# Nanobody edits against a Bacillaceae AIG2-like protein

The target was a gamma-glutamylcyclotransferase AIG2-like domain-containing protein from Bacillaceae, possibly a single domain of it: MKFKSKKCYLVYGIAANHLNAKEANYALNSWIKNQRLGKIIYHEHFASKPLGGIAIFEVTSQQQLDELITEPNKEDSFLYGWDLNYHPLIHSTNTERFIYQVQYTLSSYRGLKMEYVLED

The starting binder was a nanobody (VHH), numbered here sequentially along its chain: QVQLVESGGGLAKPGGSLRLSCVATGTTSKIDIMGWYRQAPGKDRELVAEIYRGGRTYYADSVKGRFTISRDDAKNAVYLQMSDLKSEDTAVYYCNIGILRPTPYSRRFEYYWGQGTRVTVSS

Modelled complex:
Amino acid sequence: MKFKSKKCYLVYGIAANHLNAKEANYALNSWIKNQRLGKIIYHEHFASKPLGGIAIFEVTSQQQLDELITEPNKEDSFLYGWDLNYHPLIHSTNTERFIYQVQYTLSSYRGLKMEYVLED
Amino acid sequence: QVQLVESGGGLAKPGGSLRLSCVATGTTSKIDIMGWYRQAPGKDRELVAEIYRGGRTYYADSVKGRFTISRDDAKNAVYLQMSDLKSEDTAVYYCNIGILRPTPYSRRFEYYWGQGTRVTVSS
Repeated sequence: MKFKSKKCYLVYGIAANHLNAKEANYALNSWIKNQRLGKIIYHEHFASKPLGGIAIFEVTSQQQLDELITEPNKEDSFLYGWDLNYHPLIHSTNTERFIYQVQYTLSSYRGLKMEYVLED
Repeated sequence: QVQLVESGGGLAKPGGSLRLSCVATGTTSKIDIMGWYRQAPGKDRELVAEIYRGGRTYYADSVKGRFTISRDDAKNAVYLQMSDLKSEDTAVYYCNIGILRPTPYSRRFEYYWGQGTRVTVSS
């Protein structure tokens, strides 16, 4: 089912344990090229541990959204073994508003137990 | 709840072999990730080997060609066959498992650790 308007999803990922920084970056860079996930708008790699990154996709159908969420469960996925969270974003042509949403969403992760699950 | 029981550690001579075993109990969930880490005195814990459901494996460069990881899903067990042992393999070896806990908008692995089994390689 196609959506009436485009939707954006932010994917926040922590890399699989066996990956070093180059391997984690390669995995994310490879994963975002899969056009069945939607149109890649933005991605960024974490500069330090925990290794990982973010990706923002524009999706136009439920099929693209389902693939975005389920593809990393496949054993041959570049992101297999990654911890992932998915956040809907309001799609906006106003760059400042869009950037603000991204920043607000990312700052809330510093308060989520996901980042603190591995402490101690 | 989830408990990991490790066995197979001990003393070995250089060039020798040991087989580590780890059995997970207290869960009916499928175990997605199984592996072995080690920590030598004065060093950080490091990944030795990891095996995913489906059989894909990963090894630290320092053990490639000498160690083999395997799993038995019927027993919820993971094994590390260690061959051609060297003094630098001396460490406490920890069993580790990861169980996937998905929600509609997240996927996260819960990790469980064994208490460790000591491997000593000396002349």

The site on the target comprised loop residues Ala16 to His18, Glu75 and Tyr80 to Trp82, a strand from Asp83 to Tyr86, and helical residues Ile69, Thr70 and Asn73. The binder's CDR3 lay along the strand, while CDR2 faced the loops.

All structures were predicted, and every effect was computed from the modelled interface, not measured. Each variant was made from, and compared with, the best design up to that point, called the baseline. Residues not marked as the target's belong to the binder.

## 1. Gly54 to Tyr, Tyr58 to Thr, Arg107 to Tyr

Carrying these edits, the modelled complex appeared far less stable than the baseline, which was kept. No reliable pose emerged. In CDR2, Gly54 had only grazed target Glu75, and Tyr58 had rested on target His18. In CDR3, Arg107 had hydrogen-bonded to the target's Asn73 and the backbone of its Pro72 and Trp82. That made Arg107 a likely suspect, but the three edits could not be separated.

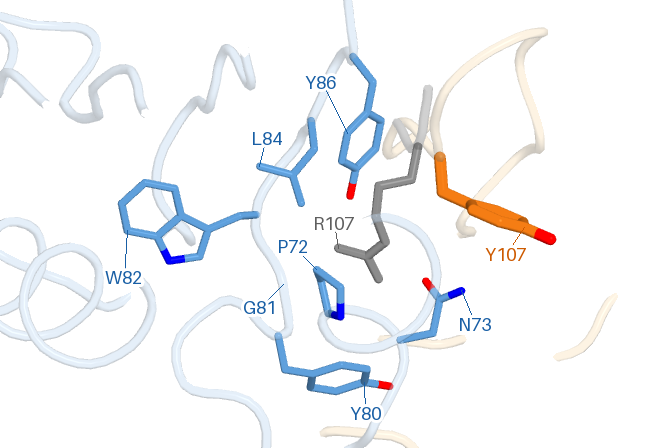
Arg107 to Tyr, overlaid on the baseline pose near target Pro72, Asn73, Trp82 and Leu84, with the old side chain gray, the new one orange and target residues blue. Only one of the repeated predictions is pictured each time, with dashes for its possible hydrogen bonds; only those that persist from model to model count as bonds in the text.

## 2. Asp32 to Ile, Phe109 to Leu, Tyr111 to Phe

This variant was predicted to bind far less strongly than the baseline and was dropped. Its placement was uncertain. Asp32 in CDR1 had brushed target Tyr80. In CDR3, Phe109 had covered target Gly81 and Trp82, and Tyr111 had hydrogen-bonded to target Asn17. The edits removed a charge, a flat ring and a hydroxyl, any of which could have mattered.

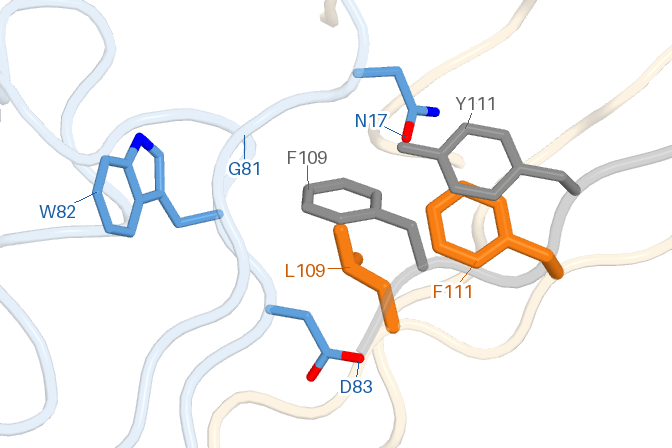
Phe109 to Leu and Tyr111 to Phe, with target Asn17, Gly81, Trp82 and Asp83.

## 3. Tyr52 to Arg, Phe109 to Leu, Tyr111 to Phe

Predicted affinity after these edits turned out far lower, with no dependable pose, and the baseline stayed. Tyr52 in CDR2 had hydrogen-bonded to target His18 and lain against the target's His18, Tyr80 and Gly81. A flexible, charged arginine may have suited that ring-lined patch poorly, though the two CDR3 edits shared with variant 2 could also explain the result.

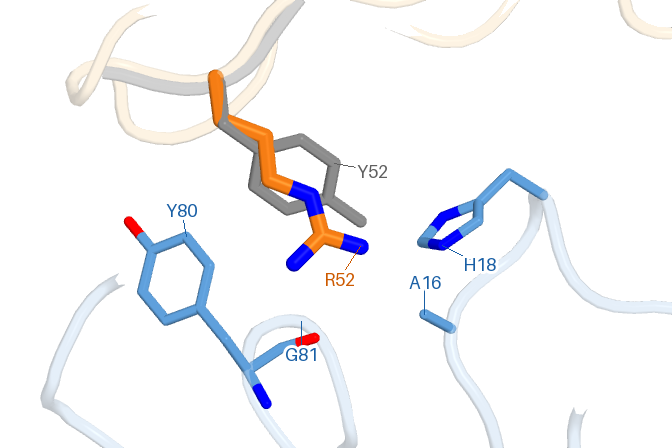
Tyr52 to Arg, overlaid on the baseline pose near target His18, Tyr80 and Gly81.

## 4. Lys30 to Pro

The binder with this edit was a comparable predicted hit to the baseline and did not replace it. Neither residue at this CDR1 position made lasting contact with the target, which probably explains the tolerance. Elsewhere, Arg108 lost its packing against target Asp83 at no evident cost.

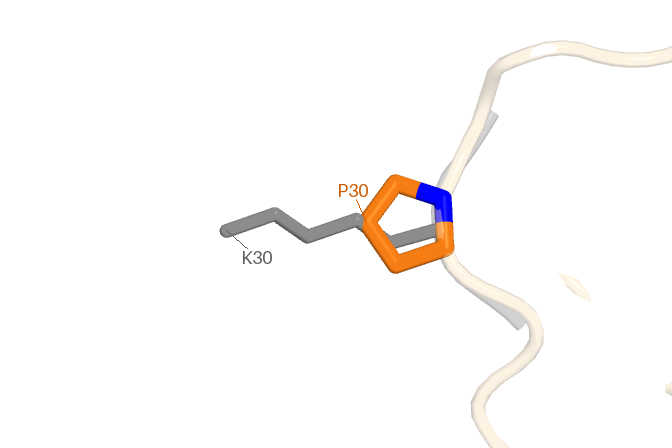
Lys30 to Pro, with no target residue close enough to be drawn.

## 5. Asp32 to Ala, Tyr52 to Phe, Tyr105 to His

Set against the baseline, this variant's predicted binding was judged worse, and it was discarded. Phe52 kept the tyrosine's packing but, lacking a hydroxyl, lost the hydrogen bond to target His18. Ala32 still skimmed target Tyr80, and His105 in CDR3 kept the backbone pairing with target Tyr86. Arg108 again left target Asp83. The missing hydroxyl was a plausible cause, though not an isolated one.

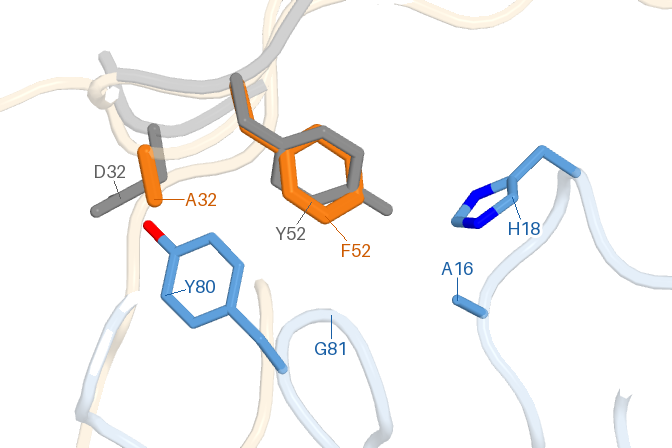
Tyr52 to Phe and Asp32 to Ala, with target His18, Tyr80 and Gly81.

## 6. Arg107 to Tyr

With this edit alone, the computed complex appeared far less stable than the baseline, so arginine stayed. The binder had no settled position. Arginine's long side chain had packed against target Pro72, Asn73 and Leu84 while donating several hydrogen bonds, which a rigid ring with one hydroxyl probably could not reproduce. This edit could by itself account for variant 1.

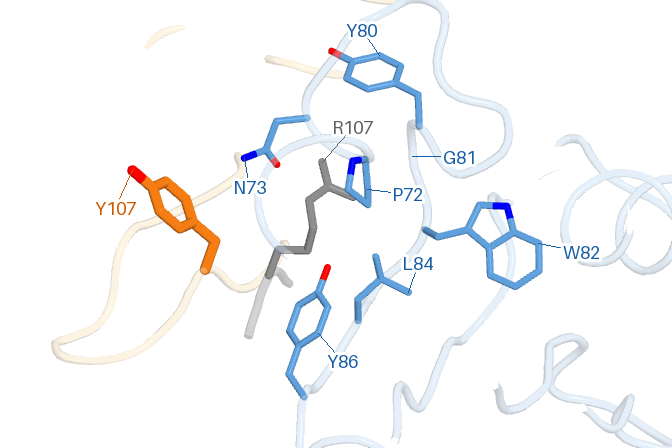
Arg107 to Tyr, overlaid on the baseline pose near target Pro72, Asn73, Trp82 and Leu84.

## 7. Tyr52 to Asp

In the prediction, this variant seemed to bind far less strongly than the baseline, and it was set aside. No trustworthy pose was found. A short, charged aspartate presumably could not replace the ring that had spanned target His18, Tyr80 and Gly81, and it would be costly to bury there.

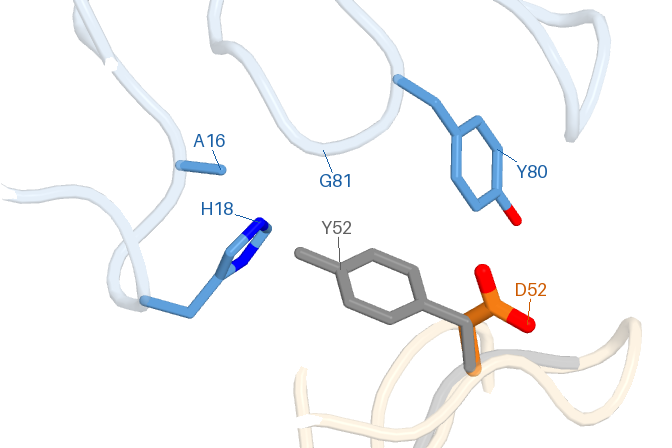
Tyr52 to Asp, overlaid on the baseline pose near target His18, Tyr80 and Gly81.

## 8. Asp32 to Glu, Arg56 to Pro, Arg108 to Met

Expected affinity following these edits was far lower, and none was retained. The pose became unreliable. Asp32 had only slight contact with target Tyr80, as did CDR2's Arg56 with target Glu75 and Asp76, while Arg108 had leaned on target Asp83. Proline might have distorted CDR2, but these modest contacts did not explain the loss.

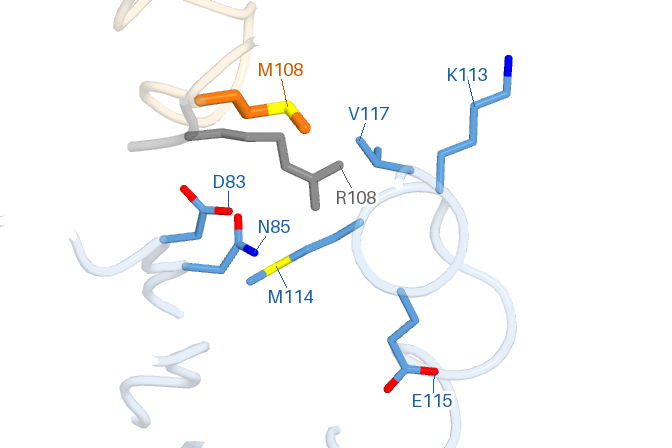
Arg108 to Met, overlaid on the baseline pose near target Asp83, Asn85 and Lys113 to Glu115.

## 9. Arg108 to Ile

The binder with this edit was a stronger predicted hit and became the baseline. Ile108 packed against target Asp83 as arginine had, so a positive charge was apparently unnecessary there. Meanwhile, Tyr52 lost its hydrogen bond to target His18, and Arg107 lost touch with target Pro72. The contacts therefore did not explain the gain. Beta-branched isoleucine favors an extended backbone and may have steadied CDR3 along the target strand.

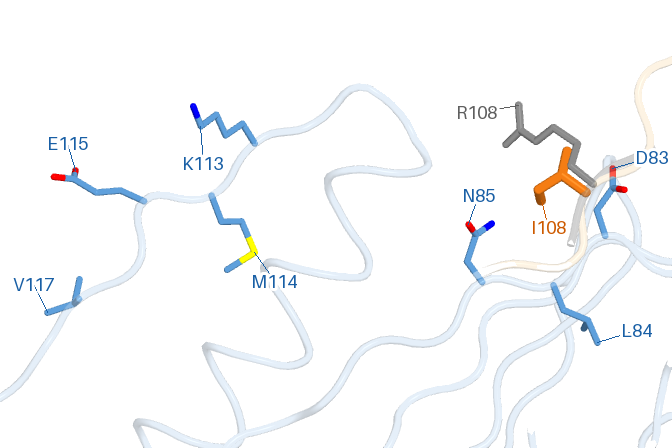
Arg108 to Ile, with target Asp83 to Asn85 and Lys113 to Glu115.

## 10. Tyr111 to Gln

Compared with the baseline, this variant's modelled binding was judged far worse, so the edit was not kept. It gave no convincing pose. Tyr111 had hydrogen-bonded to target Asn17. Glutamine can also form such bonds, but it is smaller and may have filled the space or supported CDR3 less well.

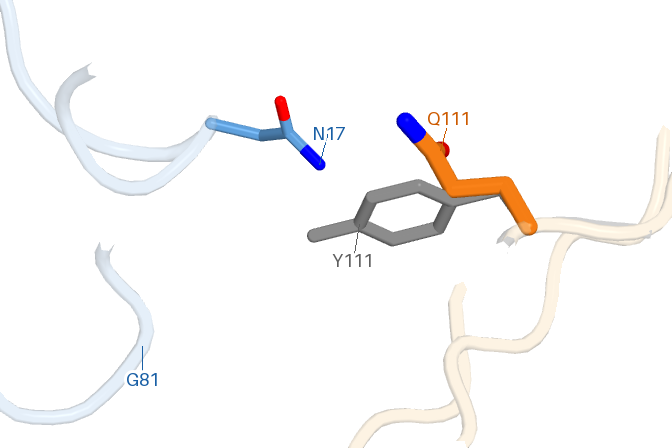
Tyr111 to Gln, overlaid on the baseline pose near target Asn17 and Gly81.

## 11. Gly54 to Lys, Tyr58 to Phe, Tyr111 to Arg

Carrying these edits, the predicted complex appeared far more stable, and the variant became the baseline. Where glycine had only grazed target Glu75, Lys54 packed against it and hydrogen-bonded to it through the binder's backbone. The positive charge may also have suited that acidic residue. Phe58 still rested on target His18. Arg111 hardly reached target Asn17, so the old hydrogen bond was dispensable in this combination.

Elsewhere, Arg53 gained a backbone hydrogen bond to target Glu75, while Arg56 lost its bond to that residue's backbone. Leu100 settled against target Asn73. Tyr52 regained its hydrogen bond to target His18 but stopped packing on the target's His18 and Gly81. The closer hold on target Glu75 was a plausible source of the gain, although no edit could be credited alone.

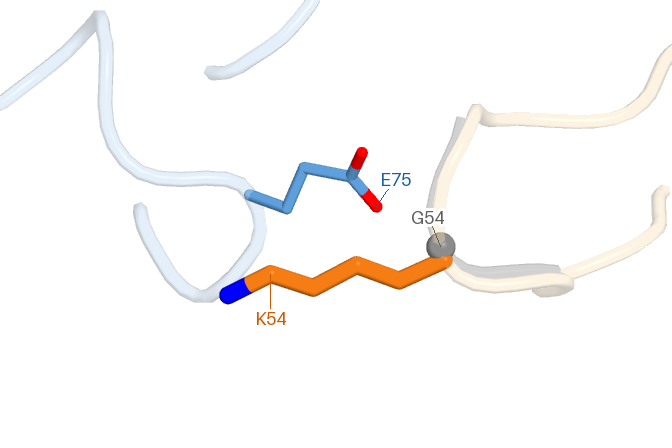
Gly54 to Lys, with target Glu75.

## 12. Asp32 to Ile

This variant was expected to bind far less strongly than the baseline, and aspartate was retained. The pose was no longer well defined, a result that Asp32's faint contact with target Tyr80 did not explain. Since alanine had allowed a pose in variant 5, the bulkier, branched isoleucine may have disturbed the binder's own loops.

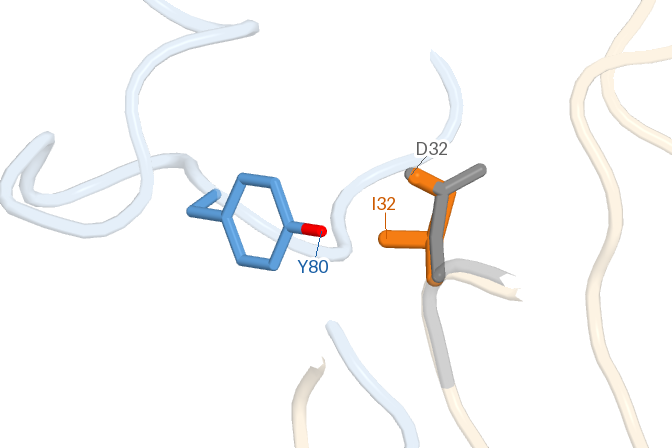
Asp32 to Ile, overlaid on the baseline pose near target Tyr80.

## 13. Asp32 to Asn, Tyr52 to Leu, Ile108 to Arg

Computed affinity after these edits came out lower, leaving the baseline in place. Asn32 brushed target Tyr80 as before. Leu52 packed against target Glu75 and Tyr80 but could not hydrogen-bond to target His18. Arg108 still touched target Asp83, yet it undid the edit favored in variant 9. Either of the last two edits could have contributed.

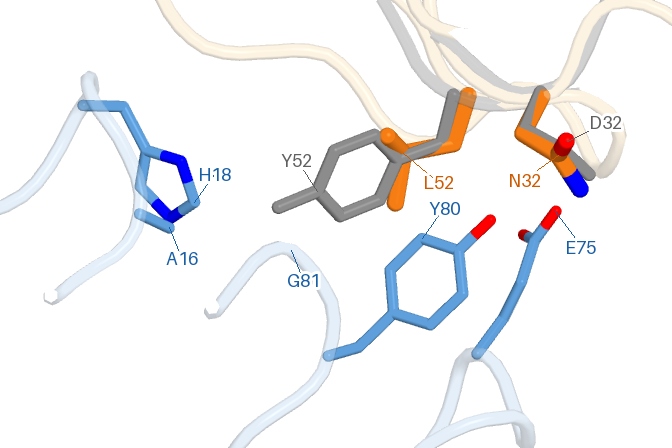
Tyr52 to Leu and Asp32 to Asn, with target His18, Glu75 and Tyr80.

## 14. Tyr52 to Leu, Lys54 to Ser, Ile108 to Arg

The binder with these edits was a weaker predicted hit than the baseline and was not taken forward. Leu52 again gave up the bond to target His18. Ser54 kept the backbone bond to target Glu75 and traded lysine's packing for a side-chain hydrogen bond, while Arg108 added one to target Asn85. These new polar contacts apparently did not offset what was lost.

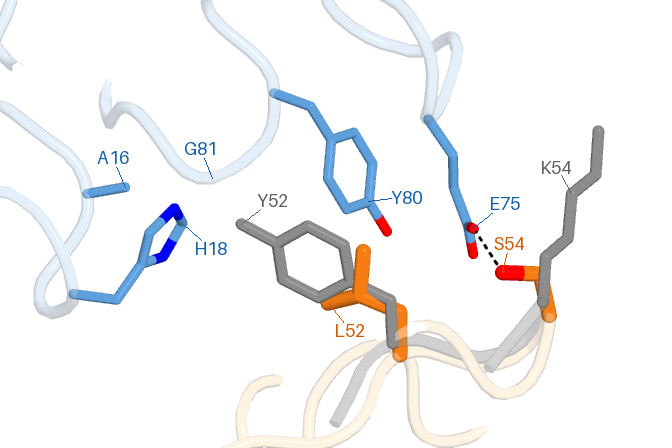
Tyr52 to Leu and Lys54 to Ser, with target His18, Glu75 and Tyr80.

## 15. Ser106 to Pro

This variant's predicted binding was judged worse than the baseline's, so serine stayed. Pro106 in CDR3 still packed against target Asn85, but neighboring Tyr105 lost its backbone pairing with target Tyr86, and Leu100 left target Asn73. Tyr105 gained packing on target Ile69, and Arg107 a hydrogen bond to the backbone of target Trp82. Proline's constrained backbone probably bent the loop away from the end of the strand.

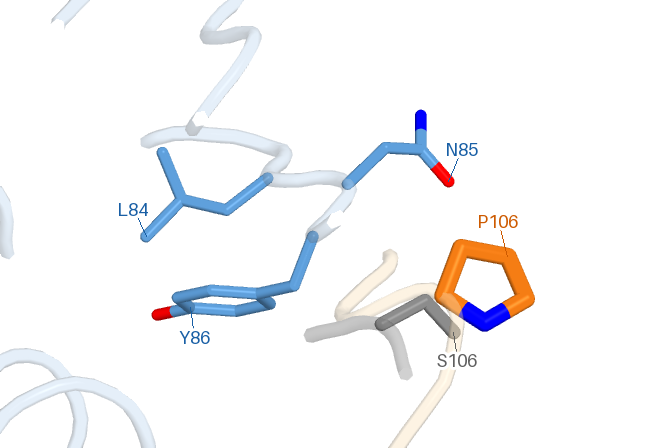
Ser106 to Pro, with target Leu84, Asn85 and Tyr86.

## 16. Tyr52 to Trp, Phe58 to Val, Tyr105 to Phe

With these edits, the modelled complex appeared far less stable than the baseline, which stood. Trp52 packed against target His18, Glu75 and Tyr80 but made no hydrogen bond to the histidine, which framework Glu50 now touched and bonded to. Val58 still contacted target His18, and Phe105 kept the pairing with target Tyr86. A larger ring at 52 and a smaller side chain at 58 may have fitted poorly, but the contacts did not account for so large a drop.

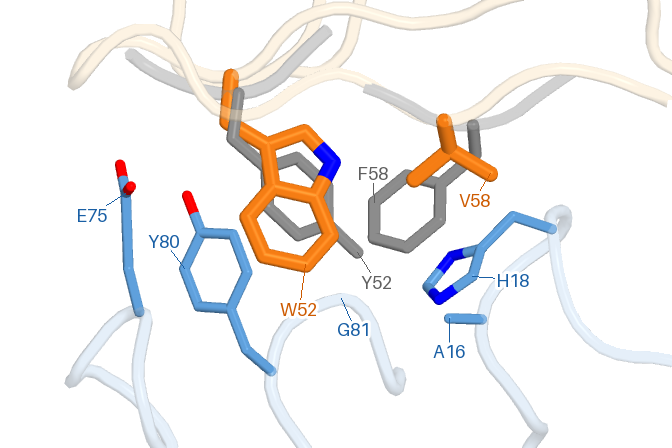
Tyr52 to Trp and Phe58 to Val, with target His18, Glu75 and Tyr80.

## The final design and what the target wants

Variant 11 was the best overall and was predicted to bind far better than the start, with a confidently modelled interface. It carried Gly54 to Lys, Tyr58 to Phe, Arg108 to Ile and Tyr111 to Arg.

Final sequence: QVQLVESGGGLAKPGGSLRLSCVATGTTSKIDIMGWYRQAPGKDRELVAEIYRKGRTFYADSVKGRFTISRDDAKNAVYLQMSDLKSEDTAVYYCNIGILRPTPYSRIFERYWGQGTRVTVSS

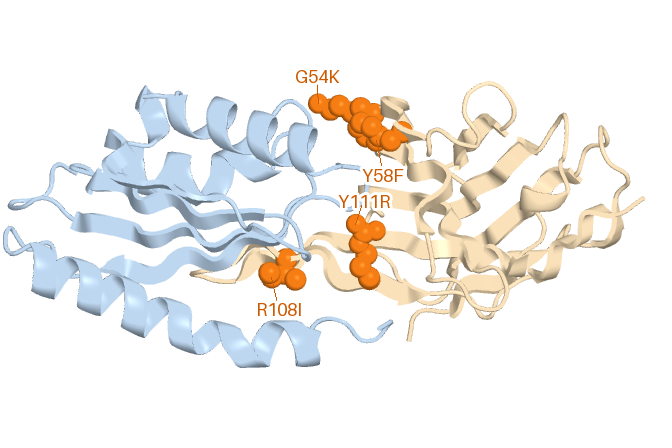
The whole final complex, with the target pale blue, the binder pale orange and the side chains that differ from the start as orange spheres.

The predictions favored an extended CDR3, with the backbones of Tyr105, Arg107 and Phe109 hydrogen-bonded to target Tyr86, Leu84 and Asp83, respectively. Position 107 favored long, hydrogen-donating arginine, which finally reached target Ile69, and position 108 preferred isoleucine to arginine. Phe109 covered target Tyr80 to Trp82, though it was never edited alone.

At the target's loops, the predictions favored tyrosine at 52, bridging target His18 and Tyr80. The best combination also had an aromatic ring at 58 on target His18, lysine at 54 beside target Glu75 and a long side chain at 111, while framework Tyr37 bonded to target Asn17.

The single edits to avoid, by these predictions, were tyrosine at 107, aspartate at 52, glutamine at 111, proline at 106 and isoleucine at 32, even though that last position had little contact with the target.